Designing a minibinder against a PadR family regulator

The starting design was a helical minibinder of 77 residues, directed against a PadR family transcriptional regulator from Cellulomonas. It lay with its first helix across the target's helices and strands, while its third helix met a proline-rich loop. All structures and outcomes described here were computed, not measured, and real binding may differ.

Target sequence: MEPTAEGVLTQMRKGVLEFCVLAYLRSGPAYGLEIATELGRHESLFTSEGTLYPLLARLRKQGWVETTWQESRSGPPRRYYSLTDEGRAAVRTFAAIWVPFSEGVDAVLGKAS

Starting binder sequence: GLSKEELKDLEHYQVFISDRYIALAQEQIALPPKERDEKLRKELITFFEEKIALFKQYGILQSWIPWFEMYIKKLRQ

The predicted pose of the binder on its target:
């Protein structure tokens, strides 16, 4: 079966995308649309709501994010996601590992070309 | 029927997917009626009508129903 670019990107995002969400939340609480919008700014990280929602639910179940309801004057309350201490530790670990991991991938790809 | 956990999961999912439609409705309502996107306006009304029915069916997000009814009303103006 020949791969498509989208199929390959889907596989590449597995396990990585959740840490991108955690990294974004380092700057403060955000609700689902804000998270989706930020990821959508980067074509390689673009995802659907069908992918993002289960990911956020898993992060909450793991204890890496927590949620609160915040009032809105112009609409119903919004559900905000916030990074926990455990989530901060998780993204720190990922960030430290990412550099040598990505350098290894680049070396192999450059070696093959 | 759905279990308590299943109802909570349904509620959280409905909140998540509604974020974008609420934002779009607010943007359209802020525009003069002449400047609104007619196709989007109709899609938003359909979305809110379907969600009101769903919320009533499962007894979730009851406090949201008046907001969605108000959006429909303003979008029809």
């Amino acid at each position: 079966m020949e791969p498509t670019a989208e199929g390959v990107l889907t596989q590449m995002r597995k396990g990585v995308l959740e840490f991108c969400v955690l990294a974004y939340l380092r700057s403060g609480p955000a609700y689902g649309l804000e998270i989706a919008t930020e990821l959508g700014r980067h074509e390689s990280l673009f995802t659907s709501e069908g992918t993002l929602y289960p990911l956020l639910a898993r992060l909450r179940k793991q204890g890496w994010v927590e949620t609160t309801w915040q009032e809105s004057r112009s609409g119903p309350p919004r559900r905000y996601y916030s990074l926990t201490d455990e989530g901060r530790a998780a993204v720190r670990t990922f960030a430290a590992i990412w550099v040598p991991f990505s350098e290894g991938v680049d070396a192999v790809l450059g070696k093959a070309s | 029927g759905l279990s308590k956990e299943e109802l909570k999961d349904l509620e959280h999912y409905q909140v998540f997917i509604s974020d974008r439609y609420i934002a779009l409705a607010q943007e359209q309502i802020a525009l003069p009626p002449k400047e609104r996107d007619e196709k989007l306006r109709k899609e938003l009304i359909t979305f809110f009508e379907e969600k009101i029915a769903l919320f009533k069916q499962y007894g979730i997000l009851q406090s949201w129903i008046p907001w969605f009814e108000m959006y429909i009303k303003k979008l029809r103006q």

On the binder's first helix, F16 sat among target G32, E49, L52, Y53 and L56, flanked by H12, Y13, V15, D19 and R20. Binder I22, Q26, W64, W67 and Y71 met the target loop at S74, G75 and P76. Every edit was made in the binder and compared with the running best, initially this design.

The first trial was V15I, at a first-helix valine that rested against target W69. The mutant looked like a step backward in predicted binding. The model could not place it with confidence, so there were no reliable contacts to explain the loss.

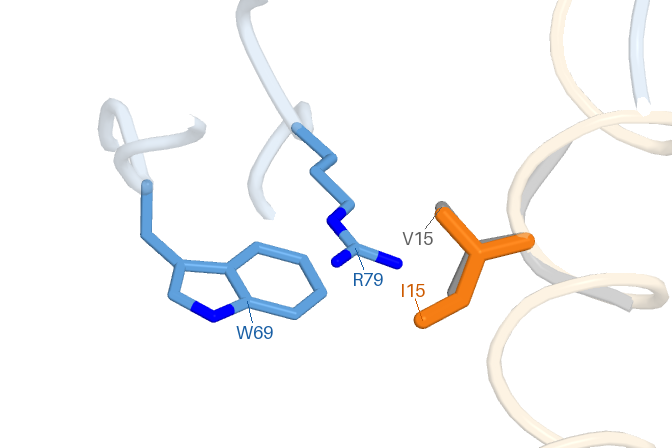
V15I near target W69 and R79, with the old side chain gray, the new one orange and target residues blue, as in all close-ups. Dashes in these pictures mark polar contacts in a single prediction; a bond that most other predictions lack is treated as absent in the text.

The second trial combined D19E and E35S. Binder D19 lay against target Y31, while binder E35, in a loop, had no lasting contact with the target. Given these edits, the model expected improved binding, and the variant became the running best. E19 formed hydrogen bonds to the backbone of target G32 and L33, and S35 stayed clear of the interface. The longer glutamate may have reached the backbone amides more easily, although neither edit was tested alone.

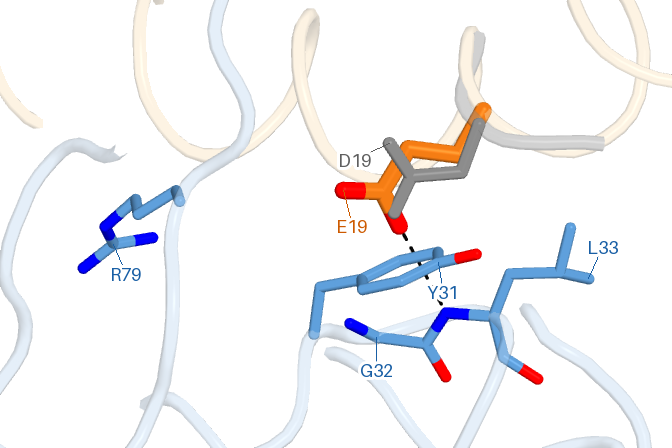
D19E with target Y31, G32, L33 and R79.

The third trial made V15I on this new background, where the valine still touched target W69. Versus the running best, it was predicted to bind worse. I15 reached both W69 and R79 of the target, and binder L61 gained contact with W69. These additions did not explain the loss, but two setbacks suggested little tolerance for isoleucine's extra carbon.

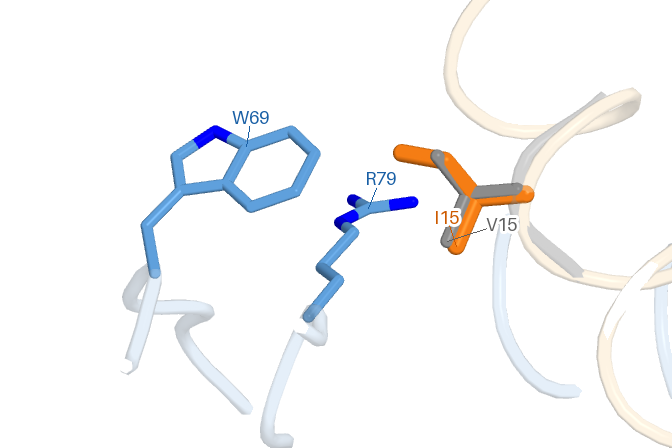
V15I beside target W69 and R79.

The fourth trial, E11D, shortened a first-helix glutamate that only grazed target W69. With this edit in the binder, predicted affinity held about level, and the running best stayed. D11 formed a salt bridge with target R79, but binder H12 left R79 for target A57 and Y81, and binder W64 lost target P77. The gains and losses may have cancelled.

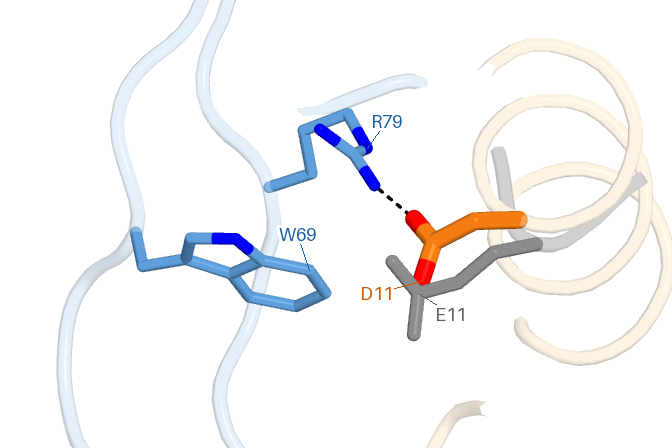
E11D with target W69 and R79.

The fifth trial was W64R, at a third-helix tryptophan lying against target P76 and P77. The variant's modelled binding fell far short of the running best, and its position on the target was uncertain. Proline rings stack well on aromatic faces, which a flexible, charged arginine probably could not replace.

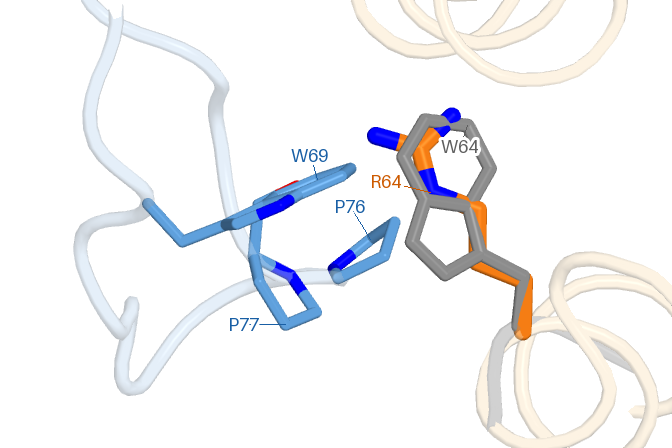
W64R, overlaid on the earlier design's pose, with target W69, P76 and P77.

The sixth trial paired F16I with R20Y. Binder F16 filled the site formed by target G32, E49, L52, Y53 and L56, while binder R20 touched target L33 and by now formed a salt bridge with E49. Of the two designs, the running best was the better predicted binder by far. I16 kept only target Y53, Y20 merely brushed E49, and binder Y13 lost its backbone hydrogen bond to Y53. An underfilled site, a broken charge pair or both could have been responsible.

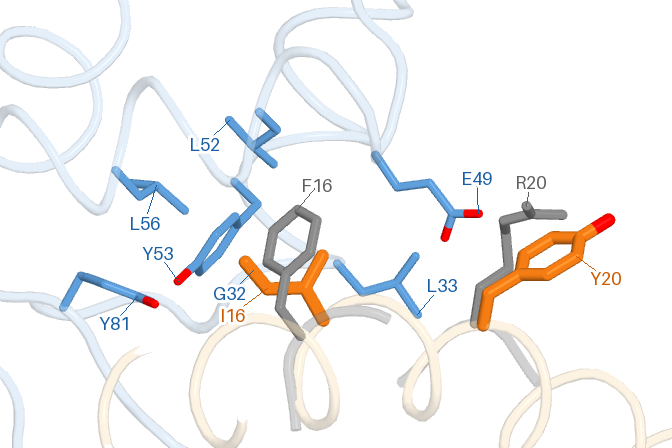
F16I and R20Y among target G32, L33, E49, L52, Y53 and L56.

The seventh trial was H12L, at a first-helix histidine that touched and hydrogen-bonded to target R79. The mutant looked like an improvement in the model and became the running best. L12 nestled against target Y53, R60 and R79, and binder D9 gained a salt bridge with target K61, although binder K8 came close to the like charges of R60 and R79. Leucine probably suited the tyrosine ring and the nonpolar stems of the arginines well enough to outweigh the lost hydrogen bond.

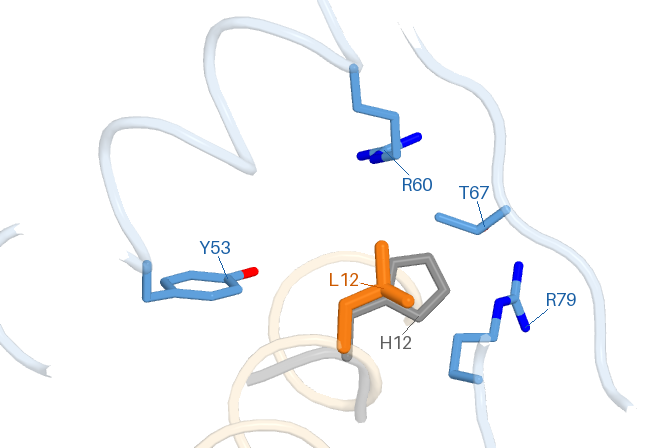
H12L with target Y53, R60, T67 and R79.

The eighth trial combined L12H with L31K. Binder L12 touched target Y53, R60 and R79, whereas binder L31 sat in a loop without regular target contact. Given this pair, the model expected diminished binding. H12 returned to R79 alone, binder D9 lost its links to target Y53 and K61, and K31 made no lasting contact. This agreed with the preference for leucine at position 12, though L31K may also have contributed.

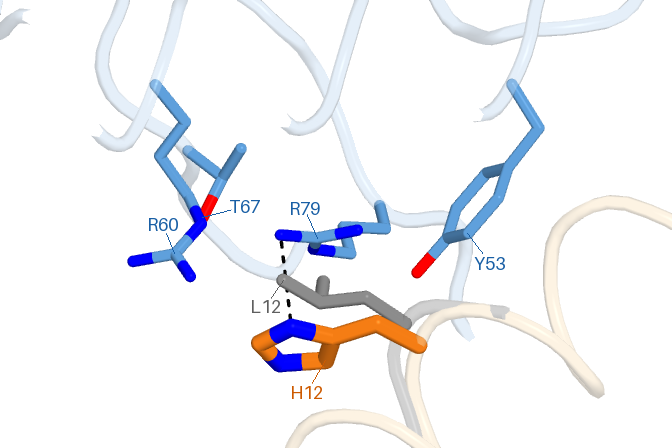
L12H with target Y53, R60, T67 and R79.

The ninth trial made L12F and E19D. Binder L12 lay among target Y53, R60 and R79, and binder E19 touched target Y31 and L33 while hydrogen-bonding to the backbone of G32 and L33. Versus the running best, the variant was predicted to bind far worse. F12 kept leucine's partners, and D19 kept the hydrogen bonds but no longer packed against L33. Binder D9 also lost a salt bridge to target R60, and binder L61 left target W69. A bulkier ring or a shorter acid may have shifted the helix. Aspartate could evidently reach the backbone too, so those bonds alone did not distinguish it from glutamate.

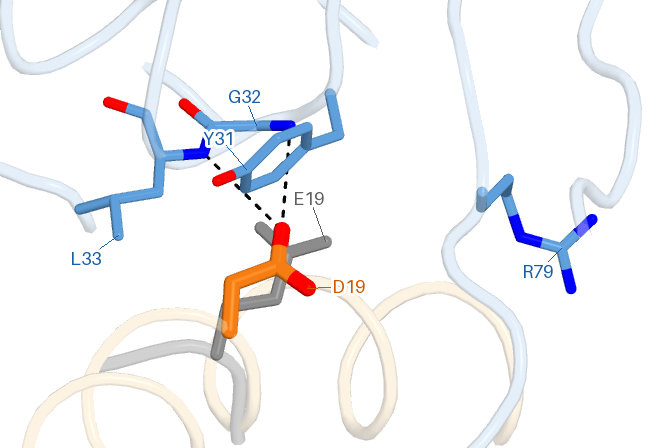
E19D beside target Y31, G32, L33 and R79.

The tenth trial combined D9N and Y13R on the first helix. Both original residues made backbone hydrogen bonds with target Y53. D9 also formed salt bridges with target R60 and K61, and Y13 leaned on Y53. With these edits, predicted affinity fell sharply. N9 kept its hydrogen bond but lost the salt bridges, while R13 kept contact with Y53 but lost its hydrogen bond. Removing a negative charge and adding a positive one probably suited this basic patch poorly.

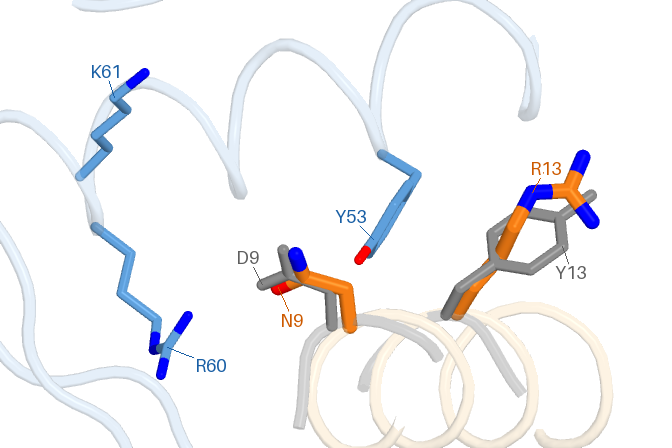
D9N and Y13R with target Y53, R60 and K61.

The eleventh trial was Y71I, at a third-helix tyrosine that now only skimmed target S74, G75 and P76. The variant's computed binding greatly underperformed the running best. I71 made no consistent target contact. So light a contact hardly explained so large a loss, and the tyrosine may also have supported the binder's own structure.

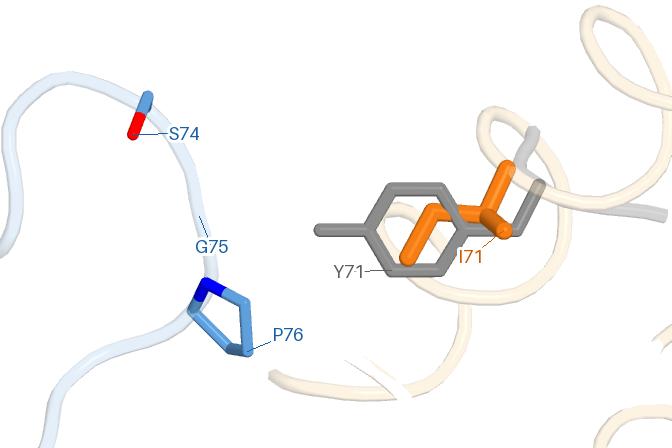
Y71I near target S74, G75 and P76.

The twelfth trial joined R20L and L61F. Binder R20 touched target L33 and paired with E49, while binder L61, in a loop, touched target W69. Of the two designs, the model strongly favored the running best, and it found no reliable placement for the variant. Leucine could not supply the salt bridge, and phenylalanine may have crowded W69, but the effects could not be separated.

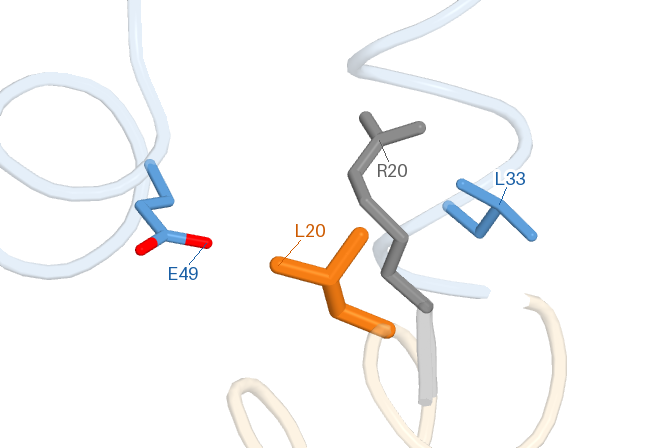
R20L with target L33 and E49.

The thirteenth trial made L12M and F16E. Binder L12 met target Y53, R60 and R79, and binder F16 occupied the site around target L52, Y53 and L56. The mutant looked like a large step backward in predicted binding. M12 spread over target Y53, L56, A57, R79 and Y81, while E16 touched only Y53 and Y81, hydrogen-bonding to the latter. A carboxylate was probably ill suited to a largely nonpolar site bordered by target E49, though the methionine's share was unknown.

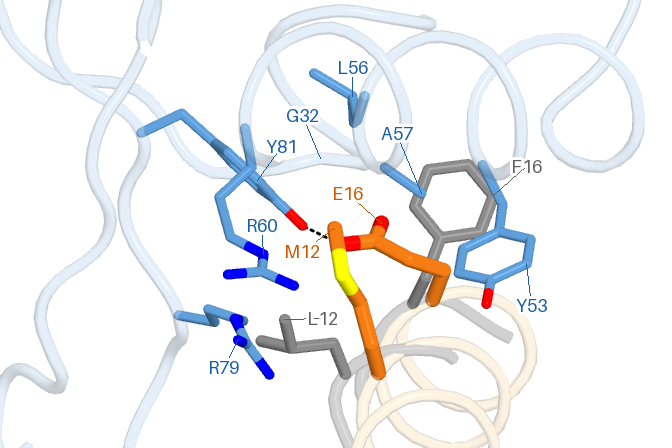
F16E and L12M with target G32, Y53, L56, A57, R60, R79 and Y81.

The fourteenth trial paired K8R with R20Q. Binder K8 lay near the positive charges of target R60 and R79, and binder R20 engaged target L33 and E49. Given these edits, the model expected weaker binding. R8 remained near R60, and Q20 made only glancing contact with L33 and E49. Loss of the salt bridge was a plausible cause, shared by all the replacements of R20, although none was tested alone.

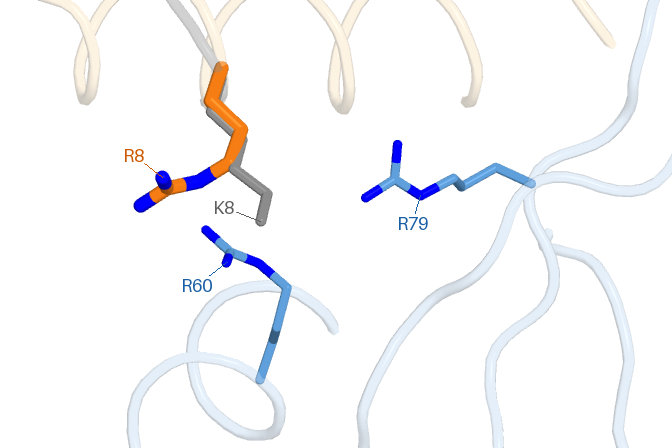
K8R near target R60 and R79.

The fifteenth trial combined Y13H and E19F. Binder Y13 lay against target Y53, and binder E19 touched target Y31 and L33 and bonded to the backbone of G32 and L33. Versus the running best, predicted binding was far worse, and no dependable arrangement of the complex emerged. A phenylalanine side chain could not make glutamate's hydrogen bonds, and the smaller histidine may have covered Y53 less well.

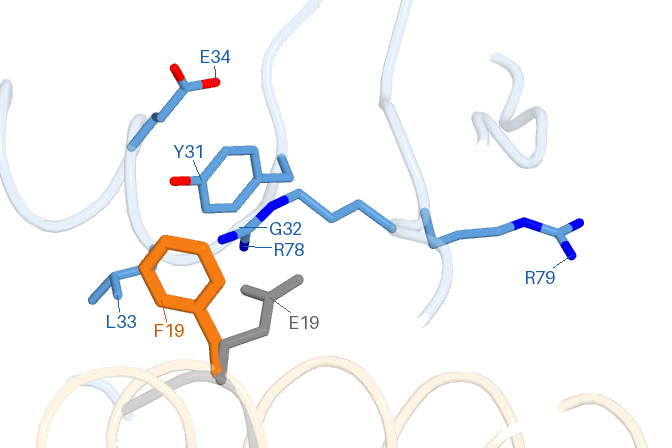
E19F, overlaid on the earlier design's pose, with target Y31, G32, L33, E34, R78 and R79.

The sixteenth trial made Q26M and L61F. Binder Q26, on the first helix, hydrogen-bonded to the backbone of target S74, and binder L61 touched target W69. With both edits in place, expected affinity dropped steeply, and the model could not settle on a binding position. Methionine lacked glutamine's amide, but L61F had appeared in another large loss and could have been responsible instead.

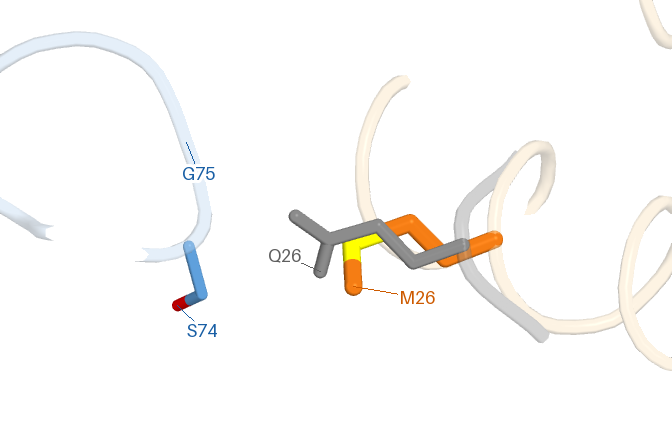
Q26M beside target S74 and G75.

The seventeenth trial combined L12V and Y13Q. Both original residues touched target Y53, with L12 also reaching R60 and R79 and Y13 making a backbone hydrogen bond. The variant's predicted binding trailed the running best by a wide margin. V12 lost target R60, Q13 lost the hydrogen bond, and binder D9 lost its salt bridges to target R60 and K61. The smaller side chains probably seated this end of the helix less securely.

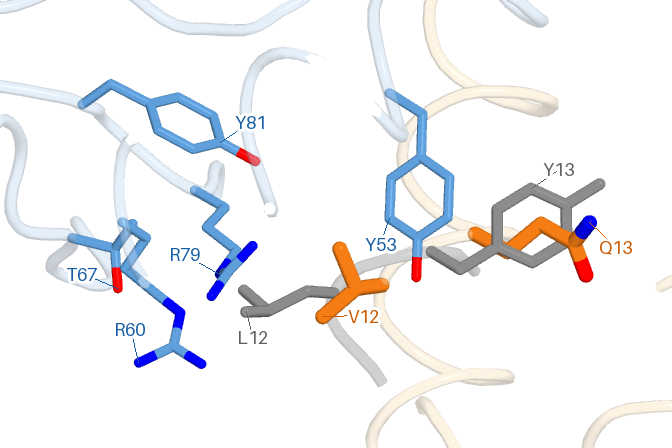
L12V and Y13Q with target Y53, R60, T67, R79 and Y81.

The best design overall came from the seventh trial and carried H12L, D19E and E35S. It was predicted to bind far better than the starting design, with a confidently modelled interface.

Final binder sequence: GLSKEELKDLELYQVFISERYIALAQEQIALPPKSRDEKLRKELITFFEEKIALFKQYGILQSWIPWFEMYIKKLRQ

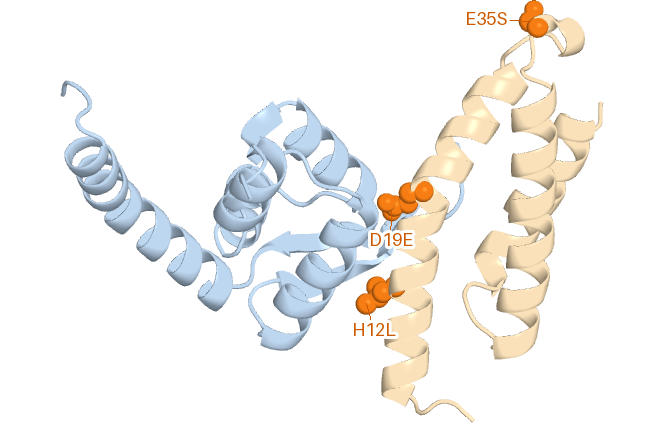
The final complex, with the target pale blue, the binder pale orange and side chains that differ from the start as orange spheres.

For this target, the predictions favored a first helix with a nonpolar center and well-matched polar edges. Single edits gave the clearest evidence, supporting leucine over histidine at binder position 12 against target Y53, R60 and R79, and valine over isoleucine at 15 beside target W69. They also supported aromatic binder residues W64 and Y71 by the target's proline-rich loop, where binder I22 and W67 made untested contacts. Position 11 accepted either acid.

Paired edits suggested, less firmly, keeping binder F16 in the site around target L52 and L56, Y13 against target Y53, and L61 against target W69. At the edges, the predictions favored an acid at 9 for target R60 and K61, glutamate at 19 for the backbone of target G32 and L33, arginine at 20 for target E49, and glutamine at 26 for the backbone of target S74. They argued against shrinking or charging the aromatic anchors, enlarging positions 15 and 61, and removing the salt bridges at 9 and 20.